# A nanobody against the regulatory protein RecX

The surface we are going to look at belongs to the regulatory protein RecX from a Bacillota bacterium. The nanobody covered a patch of helices and connecting loops, where aromatic and aliphatic side chains lay among polar and charged ones. Every structure and binding effect described here came from computation, not experiment.

The target sequence: MTRKQNQKNQKPNNPKERAVRLLSYRNYTSAELRERLEREDYSLDEIESAIGWLEEIGYLNDQTTAELWVDHRNRFRPTGIYGLKRELEQKGVDAEIIDAVINTPEEDYDLALKLAKTRLERLKNLPTQKQYQRTAGLLQRRGFSWDVINKVLGSLFNSSLDTDL

The starting nanobody: QVQLVESGGGSVQAGGSLRLSCAASGSSFILNEMGWYRQAPGKQRELVAAIIGLGIIEYADFVKGRFTISRDNAKNTVYLQMNSLKPEDTAVYYCKASVRYLSSGPYRYDYWGQGTQVTVSS

Predicted structure:
Amino acid sequence: MTRKQNQKNQKPNNPKERAVRLLSYRNYTSAELRERLEREDYSLDEIESAIGWLEEIGYLNDQTTAELWVDHRNRFRPTGIYGLKRELEQKGVDAEIIDAVINTPEEDYDLALKLAKTRLERLKNLPTQKQYQRTAGLLQRRGFSWDVINKVLGSLFNSSLDTDL
Amino acid sequence: QVQLVESGGGSVQAGGSLRLSCAASGSSFILNEMGWYRQAPGKQRELVAAIIGLGIIEYADFVKGRFTISRDNAKNTVYLQMNSLKPEDTAVYYCKASVRYLSSGPYRYDYWGQGTQVTVSS
């Protein structure tokens, strides 16, 4: 019986070794890591075995990676619930995990308010109606809900929109 | 444990350039964040540039394209190329790394370098 003489010469790194190296540089979702290994022409069977093993030992964890992404967005680029969901779906994170890690409505309001205040400082030379429109557009593009956007704009423009309701 | 070694600070004239480096050493970890913060006298420490664990690069607004963060994965080293320096950039620059150890579960550990002085003269 002839053994295959390729473990060290034809393909110096198996997908497990490659994946551990990749994870030492940054976090990946399972879907992202699978896609990366597929592009490097590893066999599908070895890829799925490597992914399963990495998940078992805790090197790969979509819950932890999604939490990191949400923390990143909250700290550096405030993004509303719909925006976070879209981004995590694009990274291949399961819906149950997404629902568990995205912001609460209260967190969303606070983030949107902070983002809006920062934007308004750069818009101070525009008419109030333009400030309102530009700020609303930003919050919408960042994936905040209409309910959150309306509350934030109401809070910030209440002196200009002080009407009896 | 992770250890951070910063280098590349110093004094330059306005319009000049500096390149900061920060090497991370230590045993098996997954990098959540690595980057640069700065603190001027009487001010709070603020972000300059960071590479986040999913490979996203973030810059503070005041950078305005003057600084570039990069990483040498093989050396676990992060660089900050600072061009068109202004007196307002005068500060102590700190390297930060946020990691997760594979043996410690999901817990995150933050590490800071000792800081390197950058001084920009008029």
């Amino acid at each position: 019986m002839t053994r295959k003489q390729n473990q060290k010469n034809q393909k110096p790194n198996n997908p497990k070794e490659r994946a551990v190296r990749l994870l030492s540089y940054r976090n990946y979702t399972s879907a992202e890591l699978r896609e990366r290994l597929e592009r490097e022409d590893y066999s599908l069977d070895e890829i799925e075995s490597a992914i399963g093993w990495l998940e078992e030992i805790g090197y790969l964890n979509d819950q932890t990676t999604a939490e990191l992404w949400v923390d990143h967005r909250n700290r550096f680029r405030p993004t509303g619930i719909y925006g976070l969901k879209r981004e995590l779906e694009q990274k291949g994170v399961d819906a149950e995990i997404i629902d568990a890690v995205i912001n609460t409505p209260e967190e969303d309001y606070d983030l949107a308010l902070k983002l809006a205040k920062t934007r308004l400082e750069r818009l101070k030379n525009l008419p109030t109606q333009k400030q309102y429109q530009r700020t609303a557009g930003l919050l919408q593009r960042r994936g905040f809900s209409w309910d959150v956007i309306n509350k934030v704009l109401g809070s910030l423009f209440n002196s200009s929109l002080d009407t009896d309701l | 444990q992770v250890q951070l070694v910063e280098s590349g600070g110093g004094s330059v004239q306005a319009g000049g350039s500096l390149r900061l480096s920060c090497a991370a050493s230590g045993s098996s970890f997954i990098l959540n964040e690595m980057g640069w913060y700065r603190q001027a006298p009487g001010k709070q420490r603020e972000l300059v540039a960071a590479i986040i664990g999913l490979g996203i690069i973030e810059y503070a607004d005041f950078v305005k394209g003057r600084f570039t963060i990069s990483r040498d994965n093989a050396k676990n080293t992060v660089y900050l190329q600072m061009n068109s320096l202004k007196p307002e950039d005068t500060a102590v620059y700190y390297c930060k790394a946020s990691v997760r150890y594979l043996s410690s579960g999901p817990y995150r550990y933050d590490y800071w370098g000792q800081g390197t002085q950058v001084t920009v003269s008029s």

Residues are numbered sequentially along each chain, without an antibody numbering scheme. At the start, the binder's CDR1 met the target's N27 and L68, CDR2 lay against W69, H72 and F76, and CDR3 reached Y59, T64 and D71. Each round changed the best design so far, which I will call the parent sequence.

## The loop at N27 and the helix carrying H72

Round 1 made the CDR1 change N32T, which was predicted to destabilize the complex greatly. The binder's asparagine had hydrogen-bonded to the target's N27 and packed against L68. Threonine is polar too, but shorter and branched near the backbone, so it may have been unable to do both jobs. The variant had no reliable pose in which to check that.

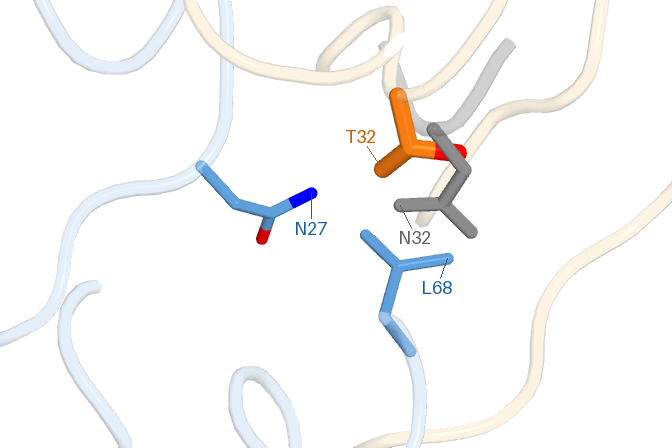
N32T beside the target's N27 and L68, with the old side chain in gray, the new one in orange and target residues in blue. In every panel, a dashed line is a polar contact in that particular model; a bond that most other predictions lack is treated as absent in the text.

In round 2, L54Q in CDR2 made the modelled interaction much weaker. The leucine had nestled among the target's T65, L68, W69 and K91, while its backbone hydrogen-bonded to R26. Glutamine could not be placed with confidence, but a polar amide would probably be a poor substitute in such greasy company.

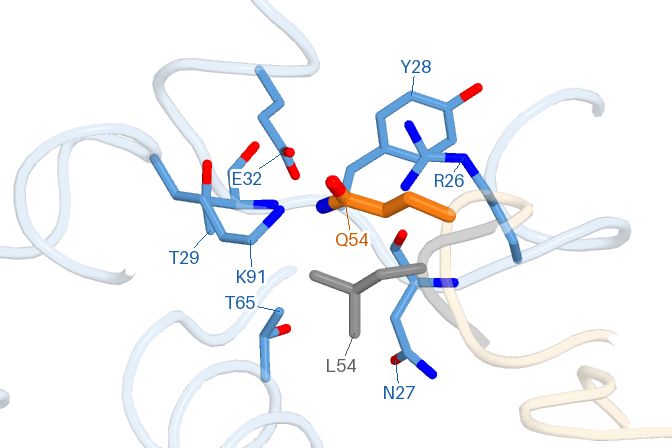
L54Q among target residues including R26, N27, T65 and K91.

Round 3 tried I52N, also in CDR2, and gave what was expected to be a far weaker binder. The isoleucine had rested on two target rings, H72 and F76. Asparagine offers them less nonpolar surface, which may be why no convincing pose emerged.

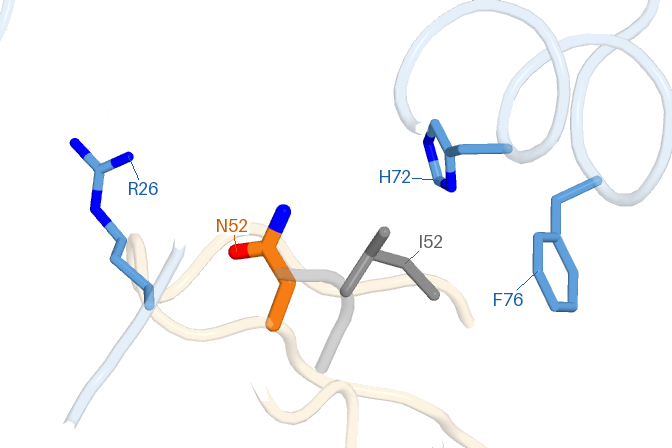
I52N near the target's R26, H72 and F76.

Round 4 combined I52Y with R100N in CDR3, and the pair was predicted to destabilize the complex severely. Tyrosine may have been too bulky for the isoleucine's place against the target's H72 and F76. The arginine, meanwhile, had hydrogen-bonded to the backbone of the target's G58 and packed on T64, a long reach for asparagine. With two changes and an uncertain pose, we cannot divide the blame.

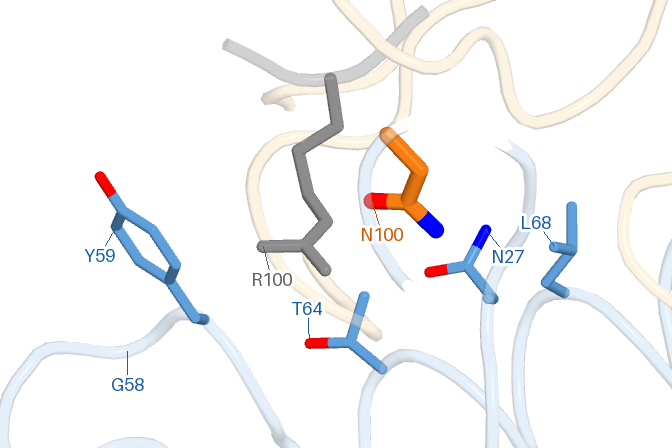
R100N near the target's G58, Y59, T64 and L68.

With E58I in round 5, the modelled interaction again got much weaker. This CDR2 glutamate had hydrogen-bonded to the target's H72 while lying against both H72 and F76. Isoleucine can pack, but its side chain cannot accept a hydrogen bond, a plausible reason for the loss, although the variant's pose was unresolved.

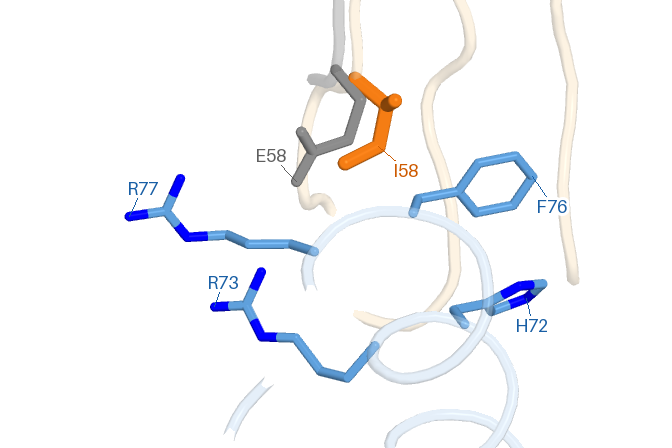
E58I alongside the target's H72, R73, F76 and R77.

## CDR3 and the surface around Y59

Round 6 made two CDR3 changes, L102P and R108W, and the result was expected to be a stronger binder. The leucine had packed on the target's Y59, whereas proline touched both G58 and Y59. At binder position 108, a salt bridge to the target's D71 gave way to tryptophan packing across E67, L68 and D71. Elsewhere, the binder's I30 gained contact with the target's L23, and its L54 lost contact with L68.

Broader packing may have outweighed the exposed salt bridge, and proline may have stiffened the loop, but neither change was tested alone. Both were carried forward in the new parent sequence.

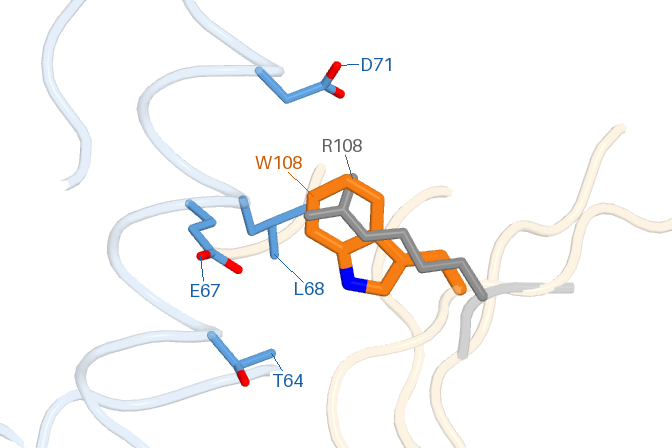
R108W against the target's T64, E67, L68 and D71.

In round 7, I30Y in CDR1 was predicted to destabilize the complex markedly. The isoleucine had fitted among the target's L23, N27 and Y59. A tyrosine ring may have needed more room than those neighbors allowed, though no dependable pose was available to show a clash.

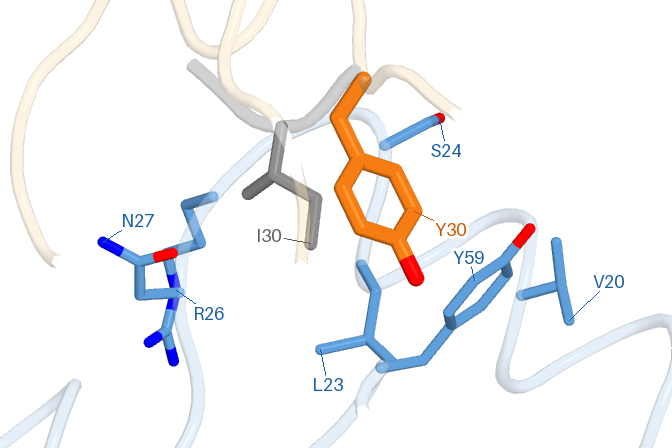
I30Y among target residues including L23, N27 and Y59.

Round 8 paired P102S with W108R, and the modelled interaction became far weaker. Serine replaced the proline that had lain on the target's G58 and Y59, while arginine replaced the ring spread over E67, L68 and D71. The pose was uncertain, and losing packing at either site could have been responsible.

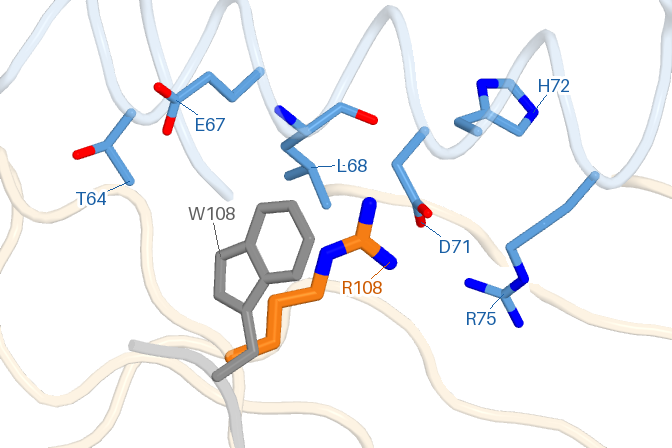
W108R near target residues including E67, L68 and D71.

## The rim of the interface

G55Q and P106L came together in round 9, giving what was expected to be a much weaker binder. The CDR2 glycine had only grazed the target's R26, and the CDR3 proline had only grazed T64. Such light contacts do not explain the result, and the variant had no trustworthy pose. Glycine and proline both have unusual backbone preferences, so a loop may have lost its shape.

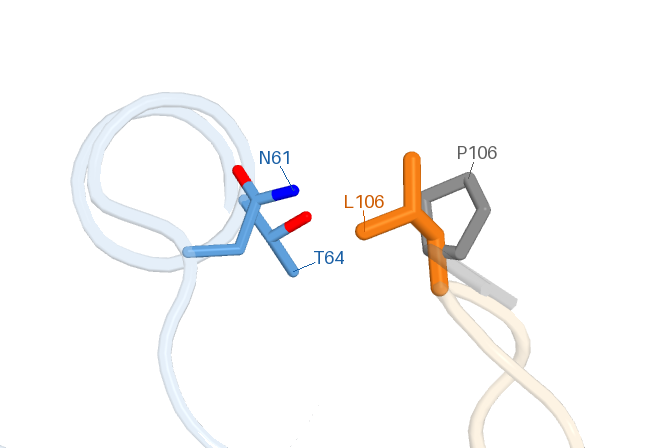
P106L near the target's N61 and T64.

Round 10 introduced L31R in CDR1, which was predicted to destabilize the complex substantially. The leucine had merely brushed the target from S24 to N27, and the arginine variant found no clear pose. The contacts tell us little here, but the leucine may have supported its own loop in a way that required its size and shape.

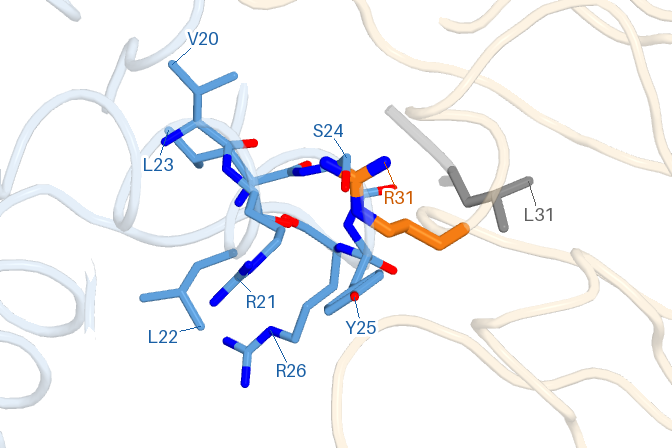
L31R beside the target stretch from V20 to R26.

In round 11, G53R and G55D together made the modelled interaction much weaker. Both CDR2 glycines had lightly touched the target's R26, and the binder's G53 had also skirted N27 and L68. Adding side chains could have crowded this close approach or strained the turn. That remains an inference, since the pose was unreliable and neither change was isolated.

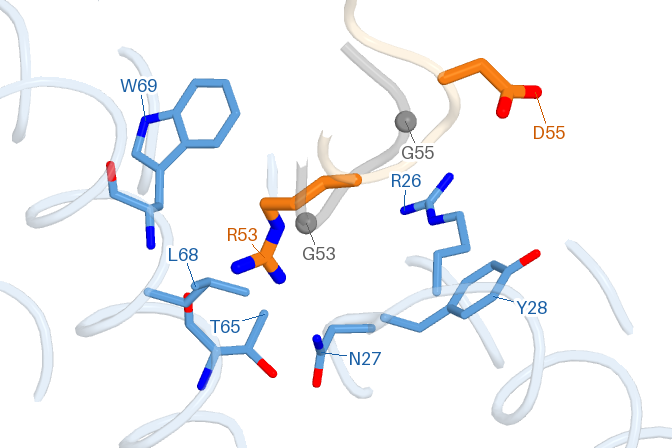
G53R and G55D near target residues including R26, N27, L68 and W69.

## Along the helix from L68 to F76

Round 12 combined N32Y with W108R and was expected to yield a weaker binder. This variant settled into a different pose. The binder's asparagine had bonded to the target's N27 and packed on L68, but tyrosine only skimmed L68. The arginine made no consistent target contact, so it neither replaced the tryptophan's packing nor recovered the earlier salt bridge to the target's D71. Either change could have driven the shift.

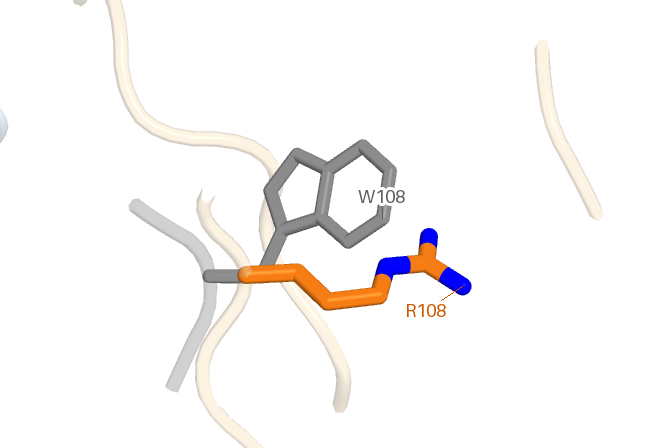
W108R, with no target residue close enough to be drawn.

Round 13 put E58D alongside W108R, a combination predicted to destabilize the complex greatly. In this parent sequence, the glutamate packed on the target's F76. Aspartate kept the charge but shortened the reach, while arginine again removed the ring lying on the target's E67, L68 and D71. No firm pose emerged, and the two effects could not be separated.

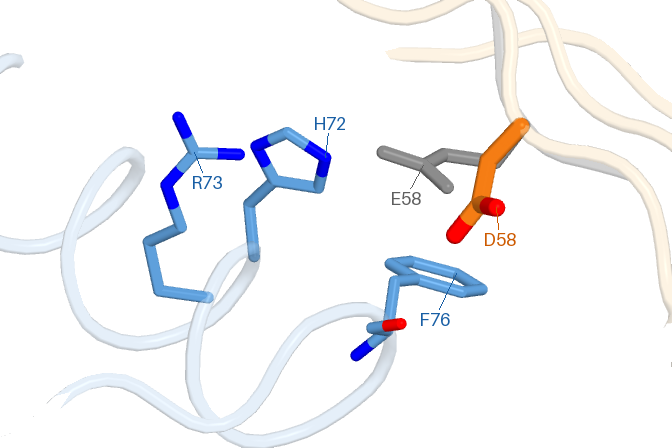
E58D near the target's H72, R73 and F76.

For L54D with K96E, in round 14, the modelled interaction was far weaker. The leucine had packed against the target's R26, N27, T65, W69 and K91. The CDR3 lysine had sat near the like-charged R75 of the target, so reversing its charge might have relieved a repulsion. Any such benefit was hidden, and the pose was uncertain. Burying aspartate in the leucine's place was probably costly, in keeping with L54Q.

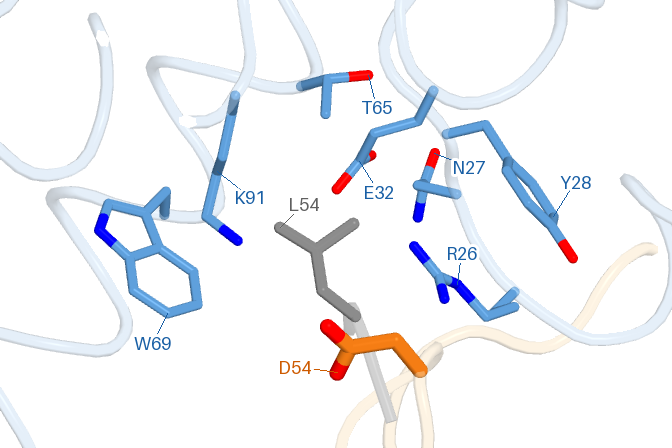
L54D among target residues including R26, N27, W69 and K91.

## CDR1 and CDR2 across the patch

Round 15 made the CDR1 change S28D, and this design was expected to be a much stronger binder. Serine and aspartate alike made only glancing contact with the target's Y59, so direct contacts do not explain the gain.

The differences appeared elsewhere. The binder's G53 gained a backbone hydrogen bond to the target's N27, its L54 regained packing on L68, and its E58 regained the hydrogen bond to H72. In exchange, the binder's I30 lost the target's L23 and N27, and its I52 lost F76. Aspartate may have adjusted the loop, or suited a target surface carrying several positive charges. It joined the parent sequence.

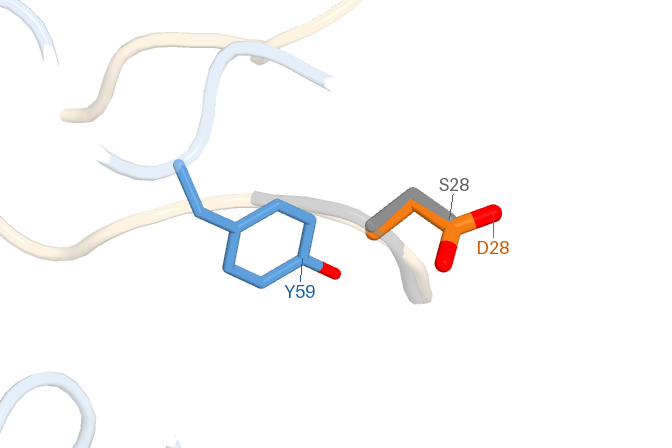
S28D beside the target's Y59.

In round 16, L31F was predicted to destabilize the complex sharply. The leucine had made only faint contact with the target's N27, which does not account for so large an effect, and the variant's pose was doubtful. Since both arginine and phenylalanine fared badly here, size or shape within the binder's loop seems a likelier reason than charge alone.

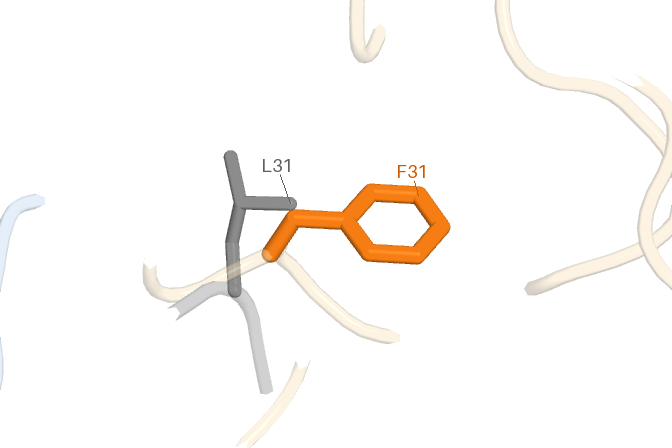
L31F, with no target residue near enough to be shown.

Round 17 tried E58T, and the modelled interaction got much weaker. The glutamate had been hydrogen-bonding to the target's H72 and packing on H72 and F76. The variant gave no credible pose, but threonine probably could not reach as far. Isoleucine and aspartate are also shorter than glutamate, so length may have mattered along with polarity.

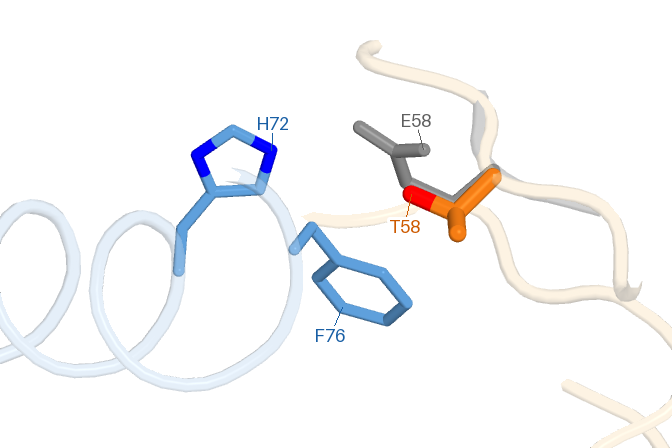
E58T beside the target's H72 and F76.

## What this surface asks of a binder

The best design overall came from round 15 and carried S28D, L102P and R108W. It had a confidently modelled interface and was expected to be a much stronger binder than the starting nanobody.

Its sequence: QVQLVESGGGSVQAGGSLRLSCAASGSDFILNEMGWYRQAPGKQRELVAAIIGLGIIEYADFVKGRFTISRDNAKNTVYLQMNSLKPEDTAVYYCKASVRYPSSGPYWYDYWGQGTQVTVSS

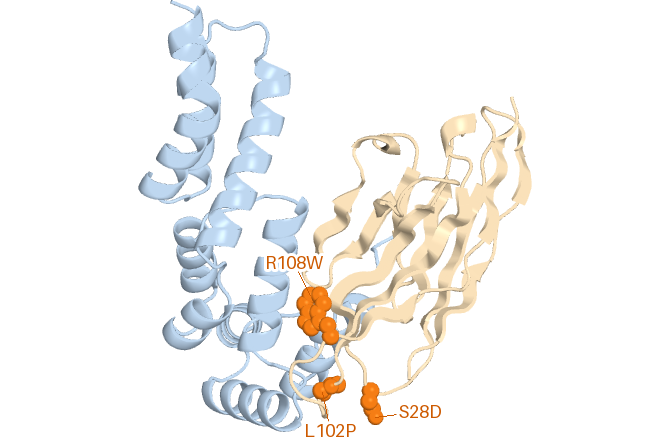
The whole final complex, with the target in pale blue, the binder in pale orange and the side chains that differ from the start as orange spheres.

Along the target's helix, the predictions favored aliphatic side chains at binder positions 52 and 54, with isoleucine against H72 and leucine against L68 and W69. They also favored a long, polar glutamate at binder position 58, bonding to H72 and packing on F76. At the target's N27, the preferred arrangement used the binder's N32 side chain and G53 backbone as hydrogen-bond partners.

Around the target's Y59, the predictions favored isoleucine at binder position 30 and aspartate at 28. Proline at 102 and tryptophan at 108 were favored as a pair, covering the target's G58, Y59, L68 and D71. The binder's R100 bonded to the target's G58, Y59 and T64, and its E33 and Y37 engaged R75, although none of these three was changed on its own.

Finally, the predictions argued against polar replacements at binder positions 52 and 54, shorter side chains at 58, and bulkier ones at 30 and 31. With less certainty, because those changes came in pairs, they favored keeping the binder's G53, G55 and P106 and avoiding a return to arginine at 108.